Biochemist: The target is a DUF3224 domain-containing protein from Chloroflexota.

Its sequence is: MGQQVIEGEFHINDWKESTLAELGPEGAKLTEARVTQQFGGGLKGEGSVTWGMCYTSPKSARFVGMQRFTGVLGALKGGFVLETEGEFDGTVAKGYWSIVPGSGTGELEGIEGEGQFEAPQGPKATYRLEYALERTTANR

The starting minibinder is: FEEAKEAVVRAAEEIREANQGDMVLQFPLSGLITLIKQAESREEIRRALEDLRDSDAPKQREIGEALLELLRQN

This is the structural model for those sequences.
């Protein structure tokens, strides 16, 4: 079964963060961030997520969330949900994506896959997504 | 002391809002603000800002320098 690969970038349109609990010294805390994104490249459209975040210091955070994408993948219109797991290491934010099975809609119904993104300094993150879709997958 | 803390916190929050699209600024400024609010002395605030100023990320360094100057002026 062949996978297809797309790459591109996204930038964040809005970031609204609220503290849920302070966890102790050094600024450790749990927060919730509502973040929206604009995707370009292989994915064209909009993203939204509520990330749950755990800071252990200003230089270290981990985050998780269910990120919704709506738009176009190549020539296929639809959406899907990405399970996101990520971290900030003091200078770079990185994340891993897994498409939630069953979350595809429209022409993306049945999509499965995984990917990652990286946001070094600057307004944009780059991403790579490896996916499979019965209608676009070459016959085995 | 409280006035200096409030001035630094306010400035950091304004910088965060002006740079919403930059993840590399959102995380450290979010954590820094909490750390500064917990501080009990100017020395604690200064150390936190010096850590930001010493970052490998150029924009973090610039912000750290600016906030340290603001602390000195208050």
């Amino acid at each position: 079964m062949g996978q297809q690969v797309i790459e591109g970038e996204f930038h964040i349109n809005d970031w609204k963060e609220s503290t849920l609990a302070e966890l102790g010294p050094e600024g450790a805390k749990l927060t919730e961030a509502r973040v929206t994104q604009q995707f370009g490249g292989g994915l064209k459209g909009e993203g939204s997520v509520t990330w749950g975040m755990c800071y252990t210091s200003p230089k270290s955070a981990r985050f998780v969330g269910m990120q919704r994408f709506t738009g176009v993948l190549g020539a296929l219109k639809g959406g899907f949900v990405l399970e996101t797991e990520g971290e900030f290491d003091g200078t770079v934010a990185k994340g891993y994506w897994s498409i939630v099975p069953g979350s595809g809609t429209g022409e993306l119904e049945g999509i499965e896959g995984e990917g990652q993104f990286e946001a070094p300094q600057g307004p944009k993150a780059t991403y790579r997504l490896e996916y499979a879709l019965e209608r676009t997958t070459a016959n085995r | 002391f409280e006035e200096a803390k409030e001035a630094v916190v306010r400035a950091a929050e304004e910088i965060r809002e002006a740079n919403q699209g930059d993840m590399v600024l959102q995380f450290p400024l979010s954590g820094l603000i909490t750390l500064i609010k917990q501080a009990e002395s100017r020395e604690e605030i200064r150390r936190a800002l010096e850590d930001l100023r010493d970052s490998d990320a150029p924009k973090q360094r610039e912000i750290g320098e600016a906030l340290l100057e603001l602390l000195r002026q208050n």

Nothing here is measured in an experiment; the structures and all effects on binding are computed.

What happens if the binder takes V to L at position 24, Q to L at position 26 and P to V at position 28?

Structural biologist: That mutant is predicted to impair binding, so the starting design remains the current lead. In its helix 2, V24 rests against target T91, P120 and Q121, Q26 against target W15, and P28 against target F88. The mutant cannot be placed reliably on the target, and no single substitution can be blamed.

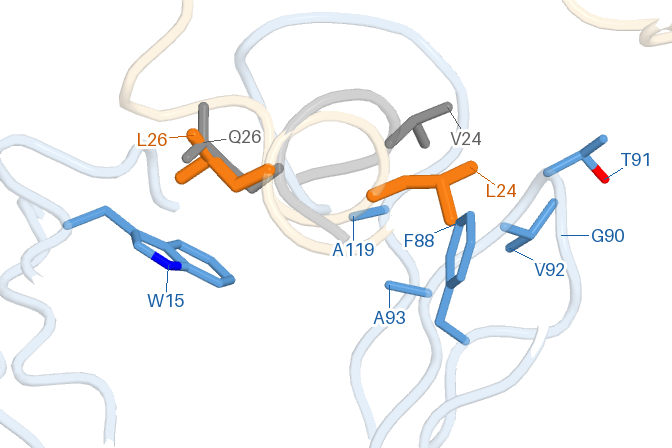
V to L at position 24 and Q to L at position 26, overlaid on the earlier pose, with old side chains gray, new ones orange and target residues, including W15 and T91, blue. Throughout, dashed lines are the polar contacts of just the one model drawn; the text goes by what most predictions agree on, which may be fewer bonds.

Biochemist: What about A to M at position 57?

Structural biologist: Computed binding is essentially unchanged, and alanine stays. This loop residue touches target T91. Methionine also reaches target Q121, but hydrogen bonds to the target backbone at G27 and G90 disappear, perhaps offsetting that gain.

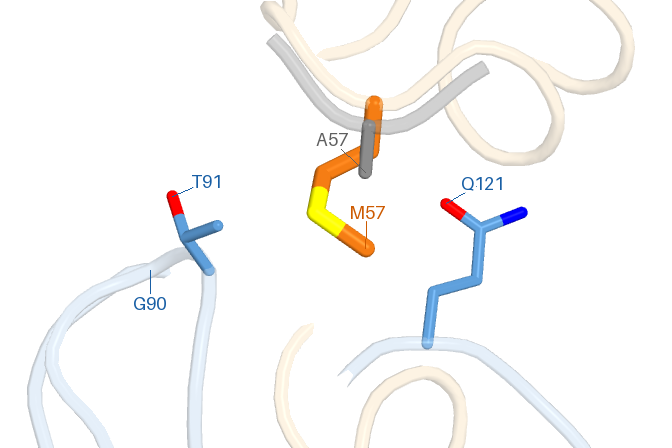
A to M at position 57, beside target G90, T91 and Q121.

Biochemist: And D to S at position 51?

Structural biologist: The prediction is about level, so aspartate stays. In helix 3 it only grazes target K59. Serine hydrogen-bonds to that lysine, apparently to little effect.

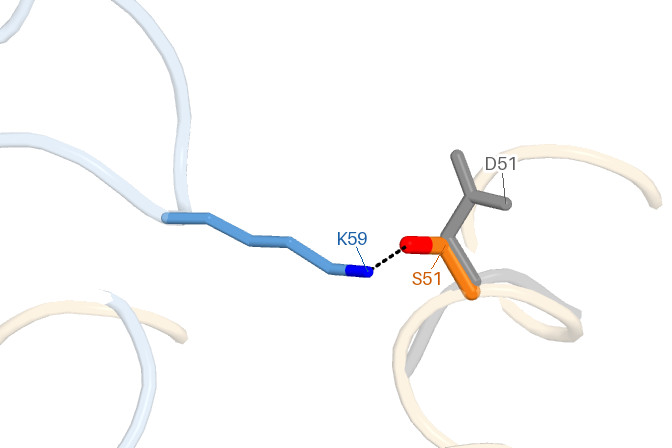
D to S at position 51, beside target K59.

Biochemist: How does P to L at position 28 fare?

Structural biologist: Computed binding goes up sharply, making this the current lead. Both side chains lie against target F88. Elsewhere, binder D51 gains a salt bridge to target K59, and binder Q60 switches its hydrogen bond from target G90 to Q121, though some packing is lost. Leucine may fit the aromatic ring better, and it restores the backbone hydrogen-bond donor that proline denies a helix.

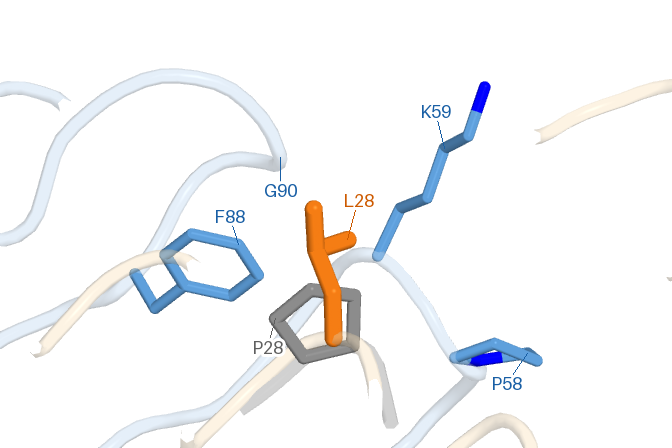
P to L at position 28, near target P58, K59 and F88.

Biochemist: Suppose we combine F to M at position 27, L to A at position 35 and L to V at position 70.

Structural biologist: The combination comes out ahead in the prediction, and all three carry forward. Methionine keeps phenylalanine's contacts with target W15, M53, F63, F88 and A93, giving up Y55 and A61. Alanine keeps target E26 but loses P58, while position 70 has no lasting contact either way. Binder M23 gains target F10, and binder V24 gains target T91 and V92. Flexible methionine may let the helix settle better, but its contribution is not isolated.

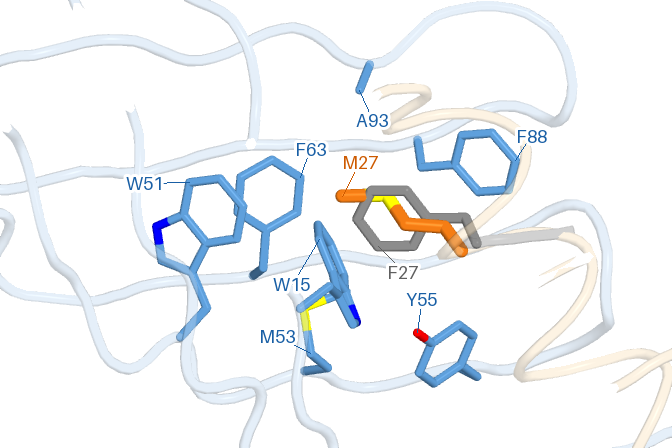
F to M at position 27, among target W15, M53, F63 and F88.

Biochemist: What of R to I at position 16, T to Q at position 34 and A to T at position 35?

Structural biologist: This mutant is far inferior by the score and is dropped. In the current lead, R16 forms a salt bridge with target E17, T34 hydrogen-bonds to target K29, and A35 touches target E26. The mutant has no dependable docked arrangement, leaving the cause unresolved.

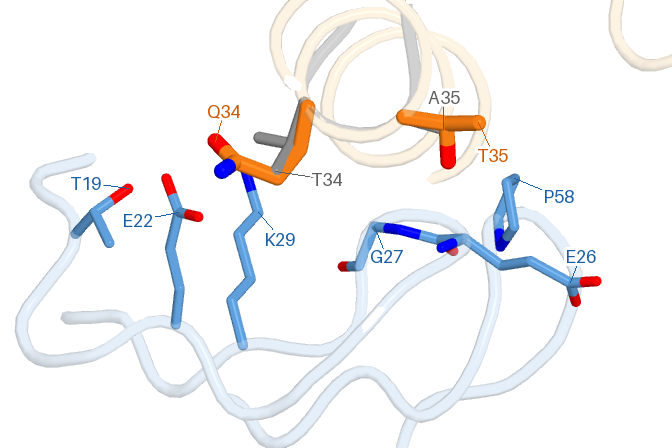
T to Q at position 34 and A to T at position 35, overlaid on the earlier pose near target E26, G27 and K29.

Biochemist: What does L to I at position 28 do?

Structural biologist: It is predicted to impair binding, so leucine stays. Isoleucine retains target F88 but exchanges target P58 for K59, and binder Q38 loses touch with target P25. Branching next to the backbone may suit this helical site less well.

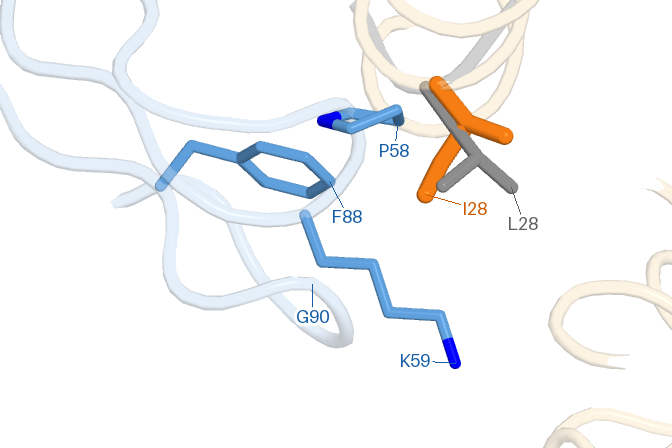
L to I at position 28, near target P58, K59 and F88.

Biochemist: And E to K at position 40?

Structural biologist: Predicted binding hardly moves, and glutamate is retained. Neither residue engages the target steadily from this loop, which probably explains why reversing the charge matters so little.

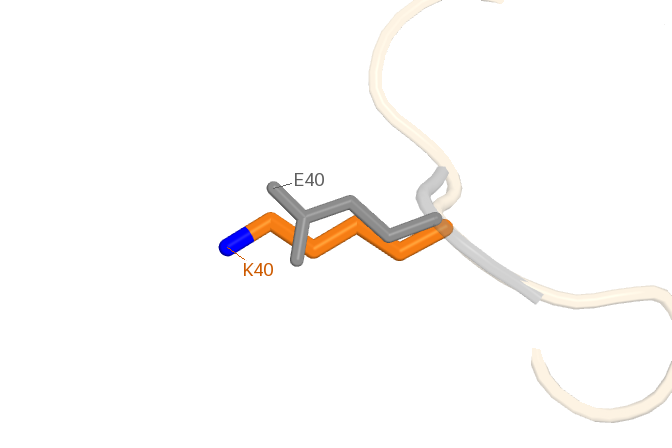
E to K at position 40, with no target residue close enough to draw.

Biochemist: How about S to E at position 30?

Structural biologist: Computed binding goes down steeply, so serine stays. It hydrogen-bonds to target E17, K29 and Y55. Glutamate makes a salt bridge with target K29, but brings negative charge beside target E17, whose salt bridge with binder R16 is lost. Repulsion and added bulk likely outweigh the new pairing.

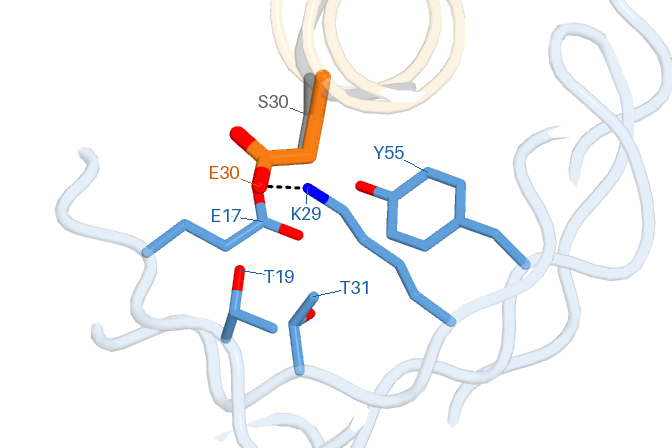
S to E at position 30, among target E17, K29 and Y55.

Biochemist: What happens with L to V at position 28?

Structural biologist: Valine comes out behind in the prediction and is not kept. It still meets target F88 but loses P58, and binder Q38 again parts from target P25. Valine branches as isoleucine does, supporting the inference that shape matters here beyond hydrophobicity.

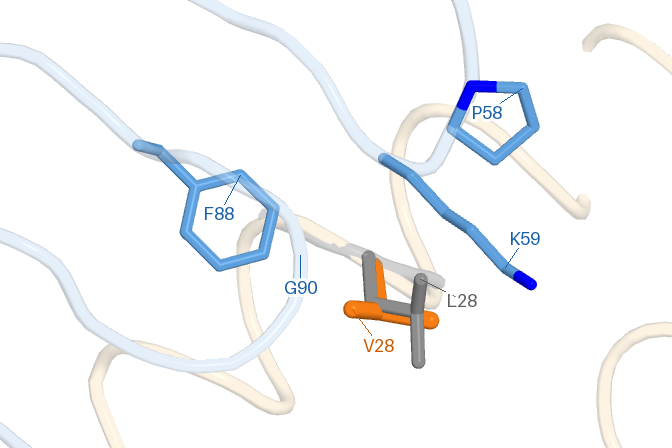
L to V at position 28, near target P58, K59 and F88.

Biochemist: Take D to N at position 22, L to G at position 25 and M to Q at position 27 together.

Structural biologist: They are predicted to impair binding severely, and the current lead stands. Its D22 hydrogen-bonds to the backbone of target G122, L25 leans on target Q121, and M27 sits among the target's aromatic rings. The mutant's placement is uncertain. A polar amide in that hydrophobic patch could be costly, as could glycine in a helix, but the effects cannot be separated.

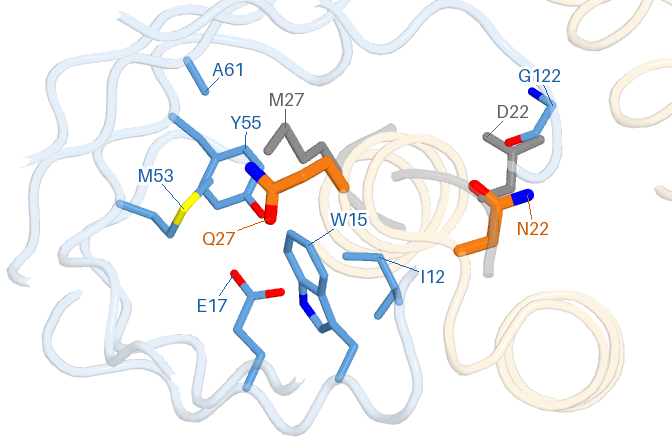
M to Q at position 27 and D to N at position 22, overlaid on the earlier pose near target W15, M53 and G122.

Biochemist: And R to K at position 16?

Structural biologist: The two roughly tie in the prediction, so arginine stays. Its salt bridge from helix 1 to target E17 gives way to glancing contact with target W15 and E17. That suggests the bridge itself contributes little.

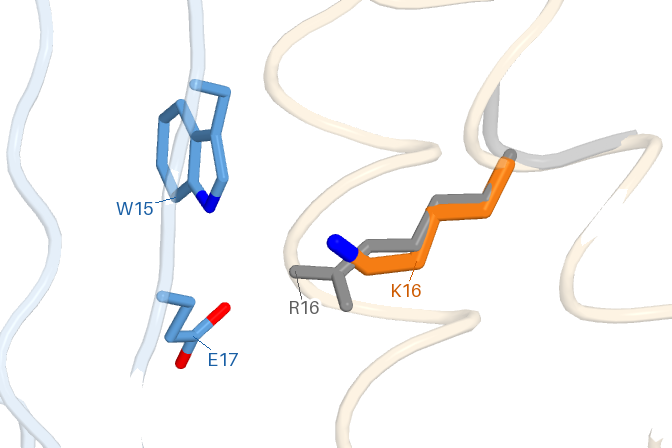
R to K at position 16, beside target W15 and E17.

Biochemist: What about L to D at position 25, T to Q at position 34 and Q to Y at position 38?

Structural biologist: That mutant comes out far behind in the prediction and is set aside. Aspartate replaces packing against target Q121 with a hydrogen bond, and glutamine loses threonine's hydrogen bond to target K29. Tyrosine lies along the target loop, keeping hydrogen bonds to target E22 and G24 but losing those to the E26 and G27 backbone. Binder M23 and V24 also shed some packing. Any of these changes could contribute.

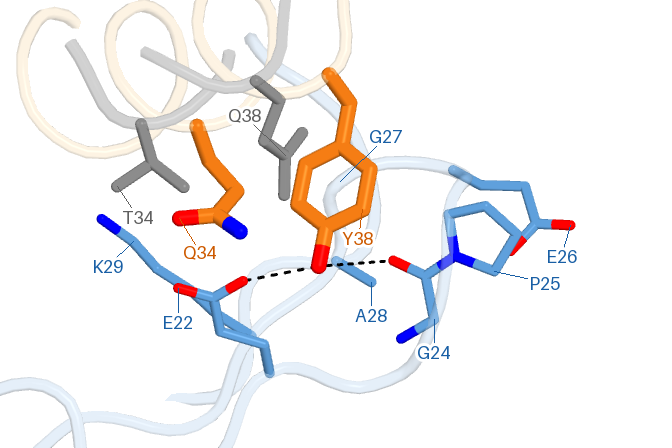
Q to Y at position 38 and T to Q at position 34, near target E22, G24, G27 and K29.

Biochemist: How does F to M at position 1 compare?

Structural biologist: It is superior by the score and becomes the current lead. Neither side chain makes sustained contact with the target, so the contacts do not explain the gain.

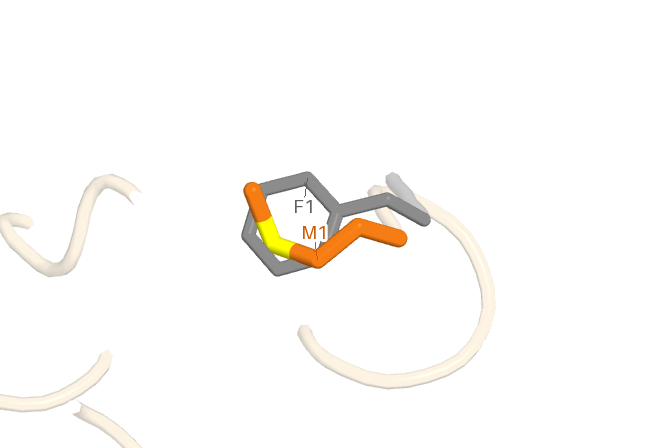
F to M at position 1, with no target residue near enough to show.

Biochemist: And Q to N at position 38?

Structural biologist: Computed binding goes down a long way, so glutamine stays. Both amides hydrogen-bond to target E22, but asparagine loses the bonds to the target backbone at G24, E26 and G27, along with contact with P25. Binder A35 also leaves target E26. Being one methylene shorter, asparagine probably cannot reach the loop.

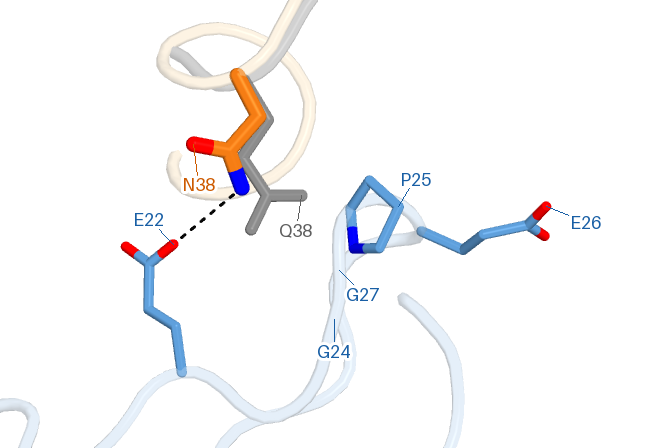
Q to N at position 38, beside target E22 and G24 through G27.

Biochemist: What does V to E at position 24 do?

Structural biologist: It is predicted to impair binding greatly and is not kept. Valine nestles among target F88, T91, V92, P120 and Q121, whereas the mutant yields no trustworthy placement. Burying a charge in those largely nonpolar surroundings is a plausible cause.

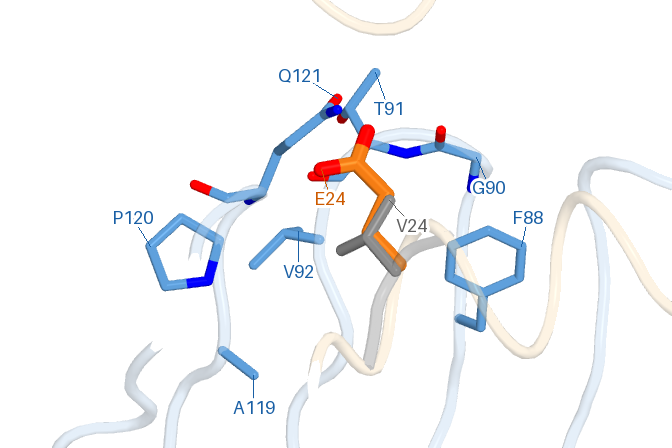
V to E at position 24, overlaid on the earlier pose near target F88, V92 and P120.

Biochemist: Which design is best overall?

Structural biologist: The one carrying F to M at position 1, F to M at position 27, P to L at position 28, L to A at position 35 and L to V at position 70. It comes out far ahead of the start in the prediction, with a confidently modelled interface.

Its sequence is: MEEAKEAVVRAAEEIREANQGDMVLQMLLSGLITAIKQAESREEIRRALEDLRDSDAPKQREIGEALLEVLRQN

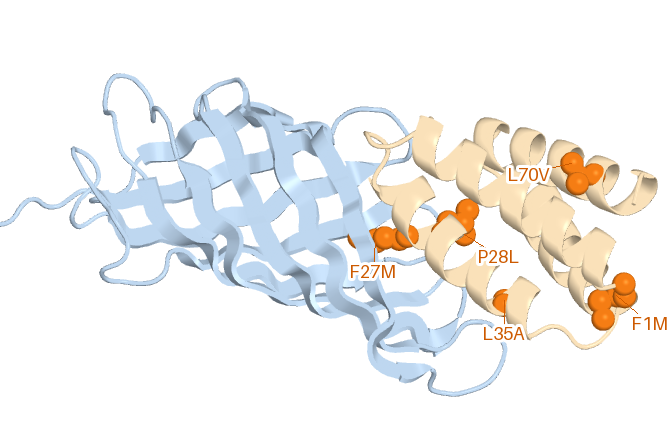
The final complex, with the target pale blue, the binder pale orange and side chains that differ from the start as orange spheres.

Biochemist: So what does this target want from a binder?

Structural biologist: The predictions favor an interface carried by helix 2, hydrophobic at one end and polar at the other. Binder M23, V24, M27 and L28 cover the patch around target W15 and F88. Leucine is preferred at 28 over proline, isoleucine and valine. Methionine at 27 and alanine at 35 are supported only in combination, and M23 only by its contacts.

At the polar end, the predictions favor a small hydroxyl at binder position 30, facing target E17, K29 and Y55, and glutamine at 38, long enough to reach the target's loop backbone. Threonine at 34 hydrogen-bonds to target K29, though it is never varied alone. They argue most clearly against glutamate at binder positions 24 and 30, and against shortening the amide at 38.